Mutations in a minibinder against a Myxococcia NC10/endostatin domain protein

The binder covers a patch of loops and adjoining helix on the collagenase NC10/endostatin domain-containing protein from Myxococcia. This surface is rich in small residues: glycine, alanine, serine and threonine. The binder is a helical miniprotein of 65 residues.

Target sequence, possibly one domain of the protein: MGYVQLSRLALPIAMIGLLACSNTDSGSNTGTDAGTDSGVDSGMDSGMDSGMDSGMDSGVSERRMFVTNTVQNANLGGIAGADALCAAQAADANLEGDFKAWLSTRSSSVSDRLTRSSGPYVLVDGTMIANDWDDLVDGSIFAPINLDANGELRSGDVWTGTLATGASYPNDDCAAFTSGTGGIALCGASASTTSTWTENITPACSTGLRLYCIEQ

Starting binder: NLDYSDEELEEFLQDFLEYLAENYGPGEAENFAKIIAGSPEQREEALEFIVAEFPDFRQEFFRRR

Here is the predicted structure of the unmutated complex.
Amino acid sequence: MGYVQLSRLALPIAMIGLLACSNTDSGSNTGTDAGTDSGVDSGMDSGMDSGMDSGMDSGVSERRMFVTNTVQNANLGGIAGADALCAAQAADANLEGDFKAWLSTRSSSVSDRLTRSSGPYVLVDGTMIANDWDDLVDGSIFAPINLDANGELRSGDVWTGTLATGASYPNDDCAAFTSGTGGIALCGASASTTSTWTENITPACSTGLRLYCIEQ
Amino acid sequence: NLDYSDEELEEFLQDFLEYLAENYGPGEAENFAKIIAGSPEQREEALEFIVAEFPDFRQEFFRRR
């Protein structure tokens, strides 16, 4: 009886398309509202009215990064569980935006999975990390990614599974980060500004480490 | 694409939890079960994750049906 579609999950990919939110509601309205009102009451007279169409999209949007304020072993619940943890910590800190984990498995890299911004990456306090995605993955960053979602300093290493190029570590990933026993996976050092910020050493899957979280 | 019933999808997810328990341990299955029981978005991401990361499990599940 191929006549009736009985499962909404029969269209998960189409539903994902809906979720993809090509709704650029970037209108978080934002810039426009703020821009139009910000303090220029009699703007009509300043001659340098700023350029014209101030509707020129307020420039390139920054993307924030933070480190989790908890540690956990590599039984993260996979990338799905890692993303859920990043979303929860961002929500608890009242950060708007969609945050996902900087985490790769052998078959799914951050370069394929995450939005690659042409604008800067910053800590939650505004400190510059990188000028754009290409700079983020070029083997060095401008500052360590060591503040949590509330801007508090955290020490400790980070599960990443990710090489400095944004590609997956090819060897081991603790069963795609579903297991906290047996095995190893790649971690980064949150105090580092060299390639070791994401591509450092391979501790045991039972080790308690943080995650990096990155705004989409 | 084949349509899956809600029952088939639930069976797929429950079989995956059993796969984790058998191959890695009950704590692994328990933690993943929390993700599956989360929001609809978390459940959808978990399904995509299984499909992408565990192709041998996916193939075996459909072979047995």

The structures and binding effects described here may be plausible, but all are computed and none is measured. Each round mutates the best design so far and is compared with it. Mutations are always in the binder.

Round 1. I35, in the binder's second helix, rests against the target's A80 and G81. Is predicted binding enhanced by I35S? Result: No, it is greatly diminished. The variant has no reliable placement on the target. Serine is small and polar, and probably cannot replace the nonpolar cover that isoleucine gives this stretch of target helix.

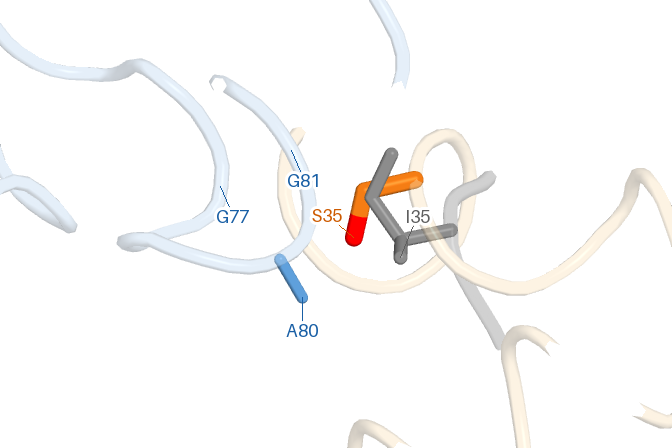
I35S beside target G77, A80 and G81, with the old side chain in gray, the new one in orange and the target's residues in blue. Dashes in these pictures mark polar contacts in a single prediction; some don't hold up in repeat predictions, and the text doesn't count them.

Round 2. F54, in the loop after the binder's third helix, lies against target A176 and T178. Would you expect F54R to destabilize the complex? Result: Yes, the complex is likely to be strongly destabilized. No convincing bound arrangement emerges. A flexible, charged arginine is presumably a poor substitute for a flat ring against the methyl groups of alanine and threonine.

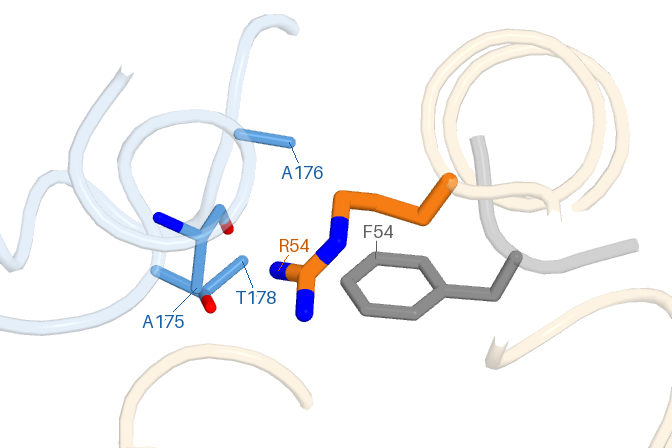
F54R with target A175, A176 and T178.

Round 3. I35D puts an acidic residue in place of the isoleucine that covers target A80 and G81. Is it an upgrade over the best design so far? Result: No, it is predicted to be a large downgrade, and the starting design stays. The binder cannot be placed with confidence. As with serine, the likely problem is polarity: burying a carboxylate here would strip away its water without supplying a charged partner.

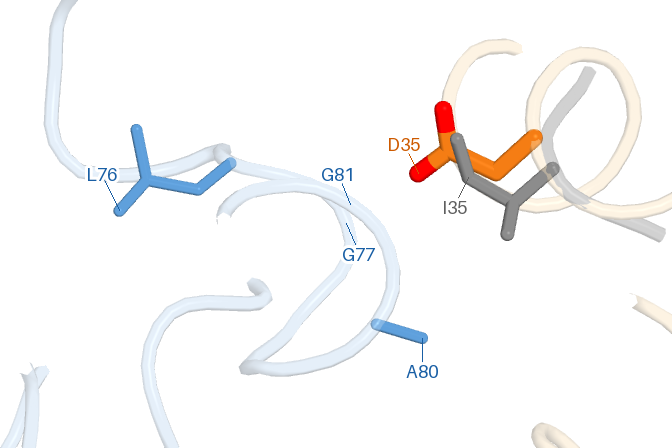
I35D with target L76, G77, A80 and G81.

Round 4. G27, in the binder's second helix, forms a hydrogen bond through its backbone to target N75. Is G27D expected to keep, gain or lose binding? Result: It is expected to gain a great deal, and G27D is carried forward. D27 makes the same backbone bond, and the binder shifts on the target. The contacts do not explain the gain, though replacing a flexible glycine may steady the helix.

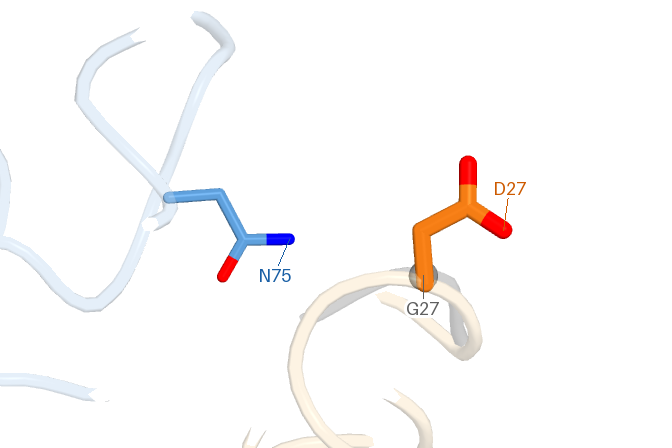
G27D next to target N75.

Round 5. In the best design so far, Q42 in the third helix touches target A84, and F54 touches target T178. How does binding shift, if at all, with Q42S/F54Q? Result: Predicted binding shifts sharply downward, leaving no dependable pose. Loss of the aromatic ring would fit round 2, but the effects of these two mutations cannot be separated.

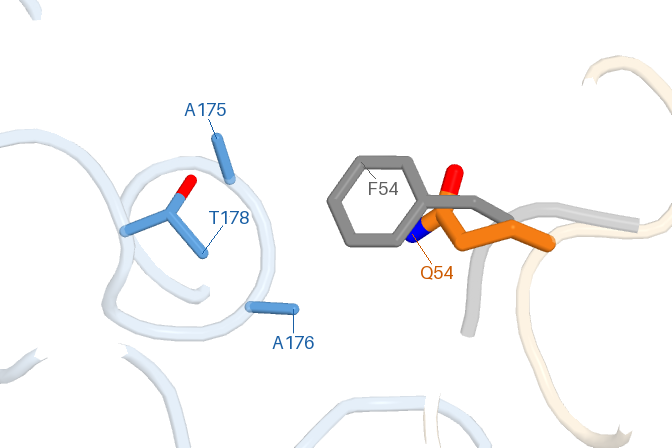
F54Q with target A175, A176 and T178.

Round 6. N31, in the binder's second helix, lies against target N75 and hydrogen-bonds to both its backbone and its side chain. Is the N31S variant predicted to be the better binder? Result: No, it is predicted to be far worse. S31 bonds only to the side chain of N75. The binder moves, and its E28 gains contact with N75 while losing a hydrogen bond to target S179. Serine probably lacks the reach and the paired donor and acceptor with which asparagine holds N75.

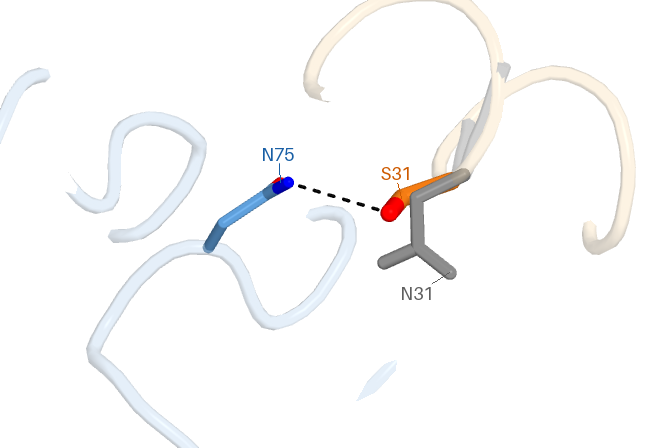
N31S next to target N75.

Round 7. E53, in the binder's third helix, hydrogen-bonds to target T105 and S107 and presses against T105 and A176. Is predicted binding enhanced by E53D? Result: Yes, it is enhanced, and E53D joins G27D. In a shifted pose, D53 keeps the contacts with T105 and A176 but gives up the bond to S107. The shorter side chain may hold its carboxylate in place at a smaller cost in flexibility, although the contacts alone show no advantage.

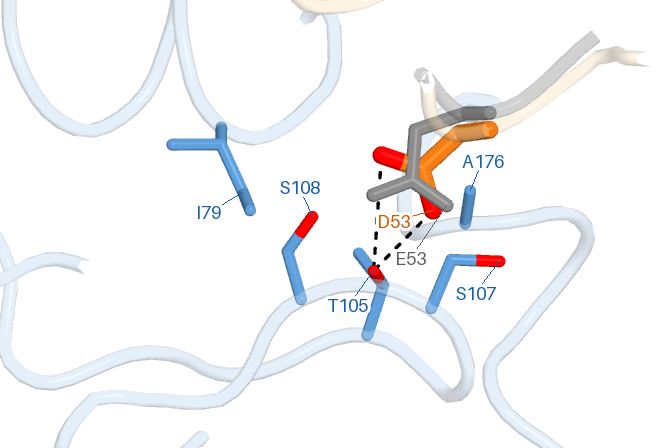
E53D among target I79, T105, S107, S108 and A176.

Round 8. The binder's E28, in the second helix, touches target S179 and hydrogen-bonds to it and to the backbone of G180. Its F49, in the third helix, nestles among target G78, I79, A176 and T178. Would you expect E28A/F49A to destabilize the complex? Result: Yes, severe destabilization is predicted, and no clear binding position is found. Alanine can reproduce neither the glutamate's hydrogen bonds nor the ring's broad contact, so either loss, or both, could be responsible.

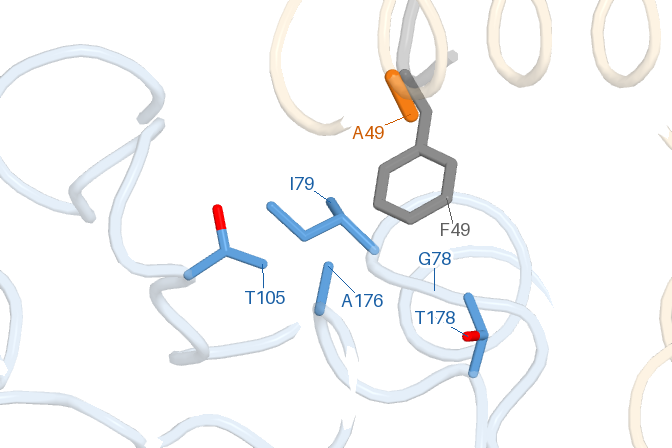
F49A with target G78, I79, T105, A176 and T178.

Round 9. D53N swaps an acid for an amide where the binder hydrogen-bonds to target T105 and touches T105 and A176. Is it an upgrade? Result: No, it is a steep predicted downgrade, with no trustworthy pose. Asparagine is almost the same size as aspartate, which suggests that the charge or the two accepting oxygens matter here. Glutamate shares both features.

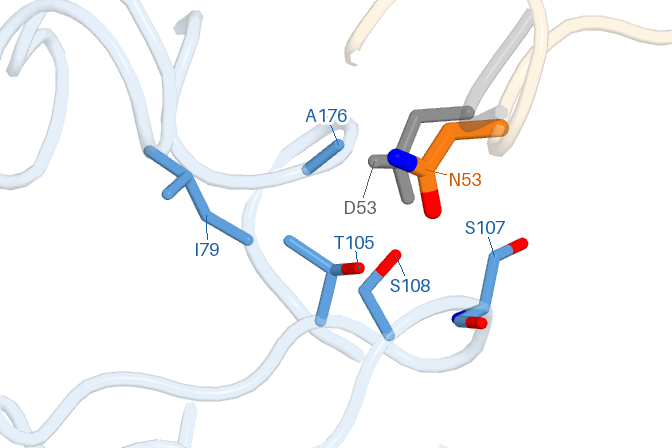
D53N among target I79, T105, S107, S108 and A176.

Round 10. In the binder's third helix, the backbone of A52 hydrogen-bonds to target S107, while neighboring D53 meets target T105 and A176. Is A52T/D53L expected to keep, gain or lose binding? Result: It is expected to lose heavily, and where it would sit is uncertain. Leucine removes the carboxylate, in line with round 9, but threonine is less suited to a helix than alanine and may share the blame.

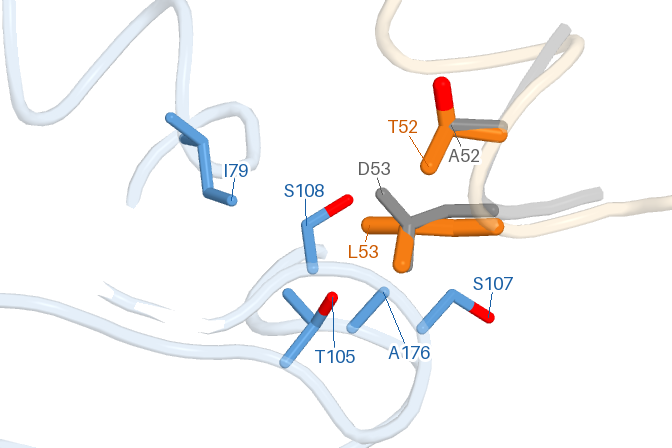
A52T/D53L near target I79, T105, S107, S108 and A176.

Round 11. A46, in the binder's third helix, only grazes target A80. Which way, if any, does binding move with A46Y? Result: It moves far downward in the prediction. Y46 makes fuller contact with A80, but the pose changes: binder I35 loses A80, and binder E28 loses its bond to the backbone of target G180. The bulky ring seems to gain its own contact by displacing others.

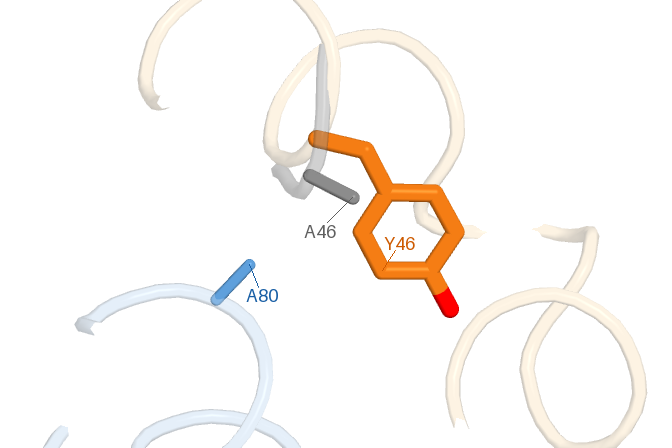
A46Y beside target A80.

Round 12. E45, in the binder's third helix, touches target A80 and D83, which puts two negative charges close together. Is the E45D variant predicted to be the better binder? Result: No, it is predicted to be comparable, and it is not kept. D45 still touches A80 and no longer rests on D83, though their charges remain close. As the binder shifts, its D53 gains a hydrogen bond to target S108. These changes may offset each other, with the likely repulsion unresolved.

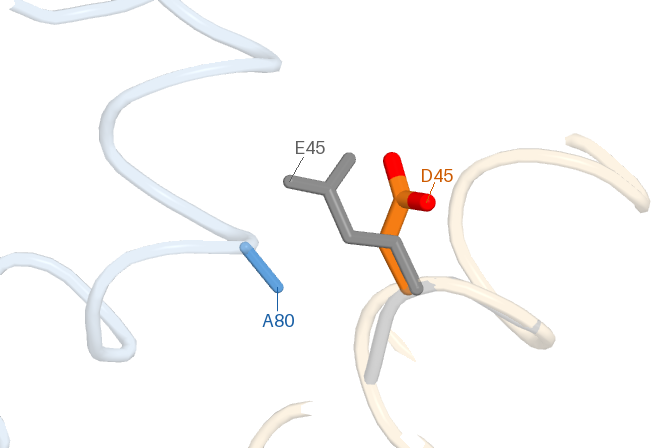
E45D beside target A80.

Round 13. F49R places arginine where the binder's ring spans target G78, I79, A176 and T178. Is predicted binding enhanced? Result: No, it is much diminished. The variant finds no well-defined position on the target. This largely nonpolar spot probably suits an aromatic ring and offers little compensation for burying a charge.

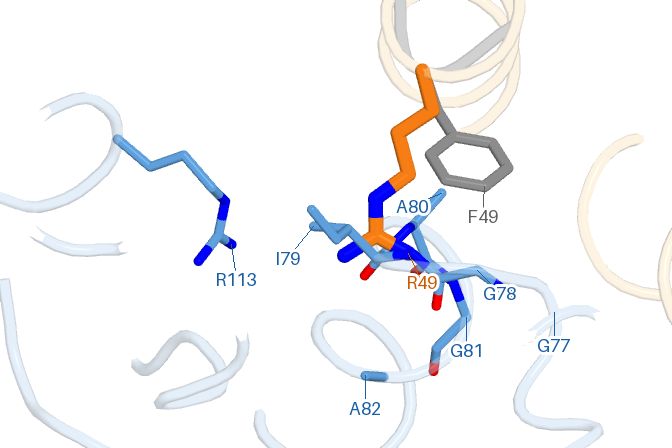
F49R with the target stretch from G77 to A82, and R113.

Round 14. L9, in the binder's first helix, has no consistent contact with the target, while I35 covers target A80 and G81. Would you expect L9S/I35V to destabilize the complex? Result: No, the complex is predicted to be stabilized, and both mutations are carried forward. S9 likewise makes no lasting contact, and V35 keeps A80 and G81 in an adjusted pose. Unlike serine or aspartate, valine shortens position 35 while keeping it nonpolar, which may allow a closer fit. Neither mutation is tested alone, so the credit cannot be assigned.

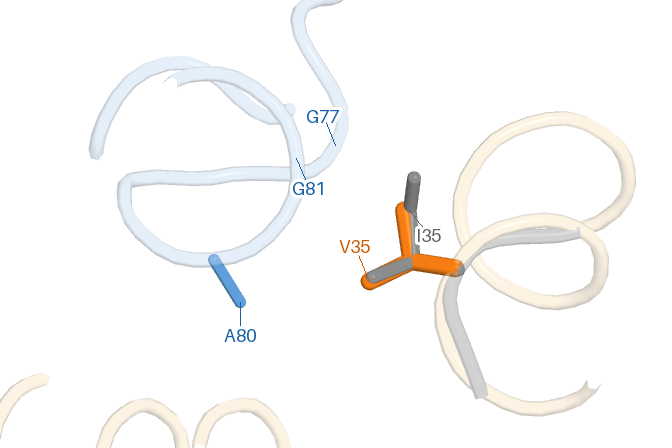
I35V with target G77, A80 and G81.

Round 15. The binder's A46 lightly brushes target A80, and its F49 contacts target G78, I79, A176 and T178. Is A46R/F49L an upgrade over the best design so far? Result: No, it is a major predicted downgrade. R46 leans on A80, while L49 reaches only I79 and A80. The binder shifts, parting its Q42 from target A84 and its E45 from A80 and D83. Crowding at position 46, as suspected with tyrosine, and reduced coverage at 49 could both contribute.

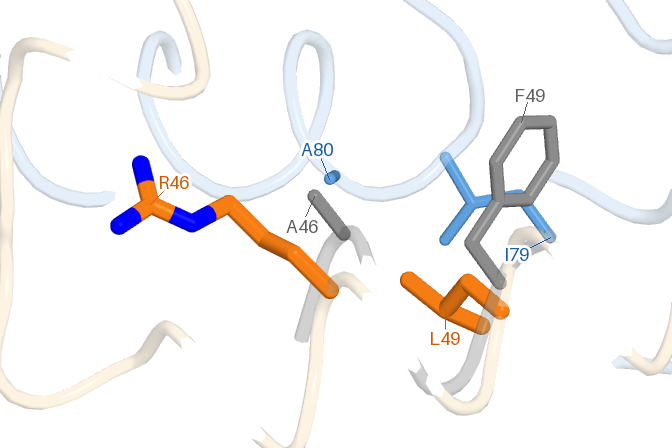
A46R/F49L with target I79 and A80.

Round 16. F32, in the binder's second helix, lies over target G77. Should we expect F32T to keep, gain or lose binding? Result: A large loss is expected, and no credible pose emerges. Glycine leaves the target backbone exposed, and a short, polar threonine probably cannot reach and cover it.

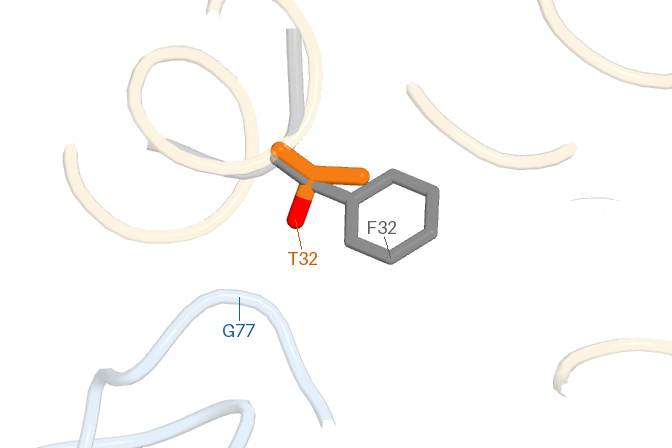
F32T beside target G77.

Round 17. F32M/R65W changes both the ring over target G77 and the binder's C-terminal residue, which has no stable target contact. How does binding shift, if at all? Result: Predicted binding hardly shifts, and the pair is not kept. The pose moves, but M32 still covers G77, and W65 makes no persistent contact. Alongside round 16, this suggests that a long nonpolar side chain can stand in for the ring, although an offsetting effect of R65W cannot be excluded.

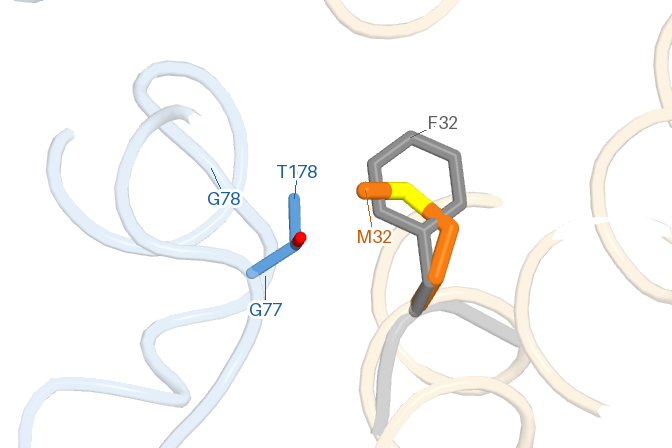
F32M with target G77, G78 and T178.

The best design overall comes from round 14. It carries L9S/G27D/I35V/E53D, has a confidently modeled interface and is predicted to bind far better than the start.

Final binder: NLDYSDEESEEFLQDFLEYLAENYGPDEAENFAKVIAGSPEQREEALEFIVADFPDFRQEFFRRR

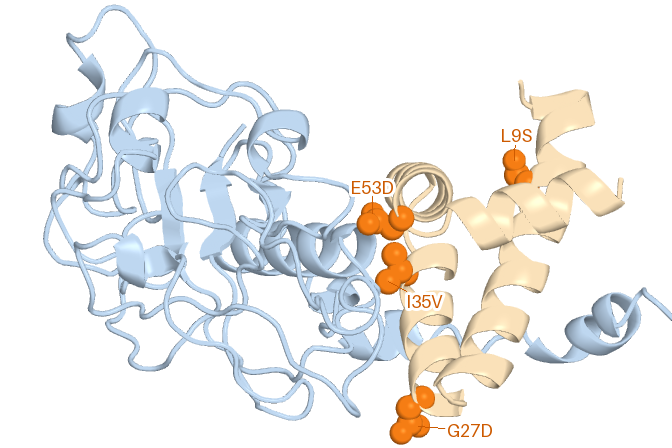
The whole final complex, with the target in pale blue, the binder in pale orange and the side chains that differ from the start as orange spheres.

What does this target want from a binder? The predictions favor nonpolar cover for its small residues. That means phenylalanine at binder position 49, bridging target G78 and I79 to A176 and T178, and another at 54 against A176 and T178. It also means a large nonpolar side chain at 32 over target G77, and valine or isoleucine at 35 over target A80 and G81.

Around this core, they favor asparagine at binder position 31 to hold target N75, aspartate over glycine at 27, and a carboxylate at 53, preferably aspartate, facing target T105. Binder Y24, E28 and Q42 also meet the target, at A175, S179 and A84 respectively, but their individual importance is untested. Position 45 accepts either acid.

The predictions argue against polar or charged replacements at 32, 35, 49 and 54, against shortening 31 and against removing the charge at 53. They also favor keeping position 46 small, since both variants with a bulky residue there add a local contact while losing others across the interface.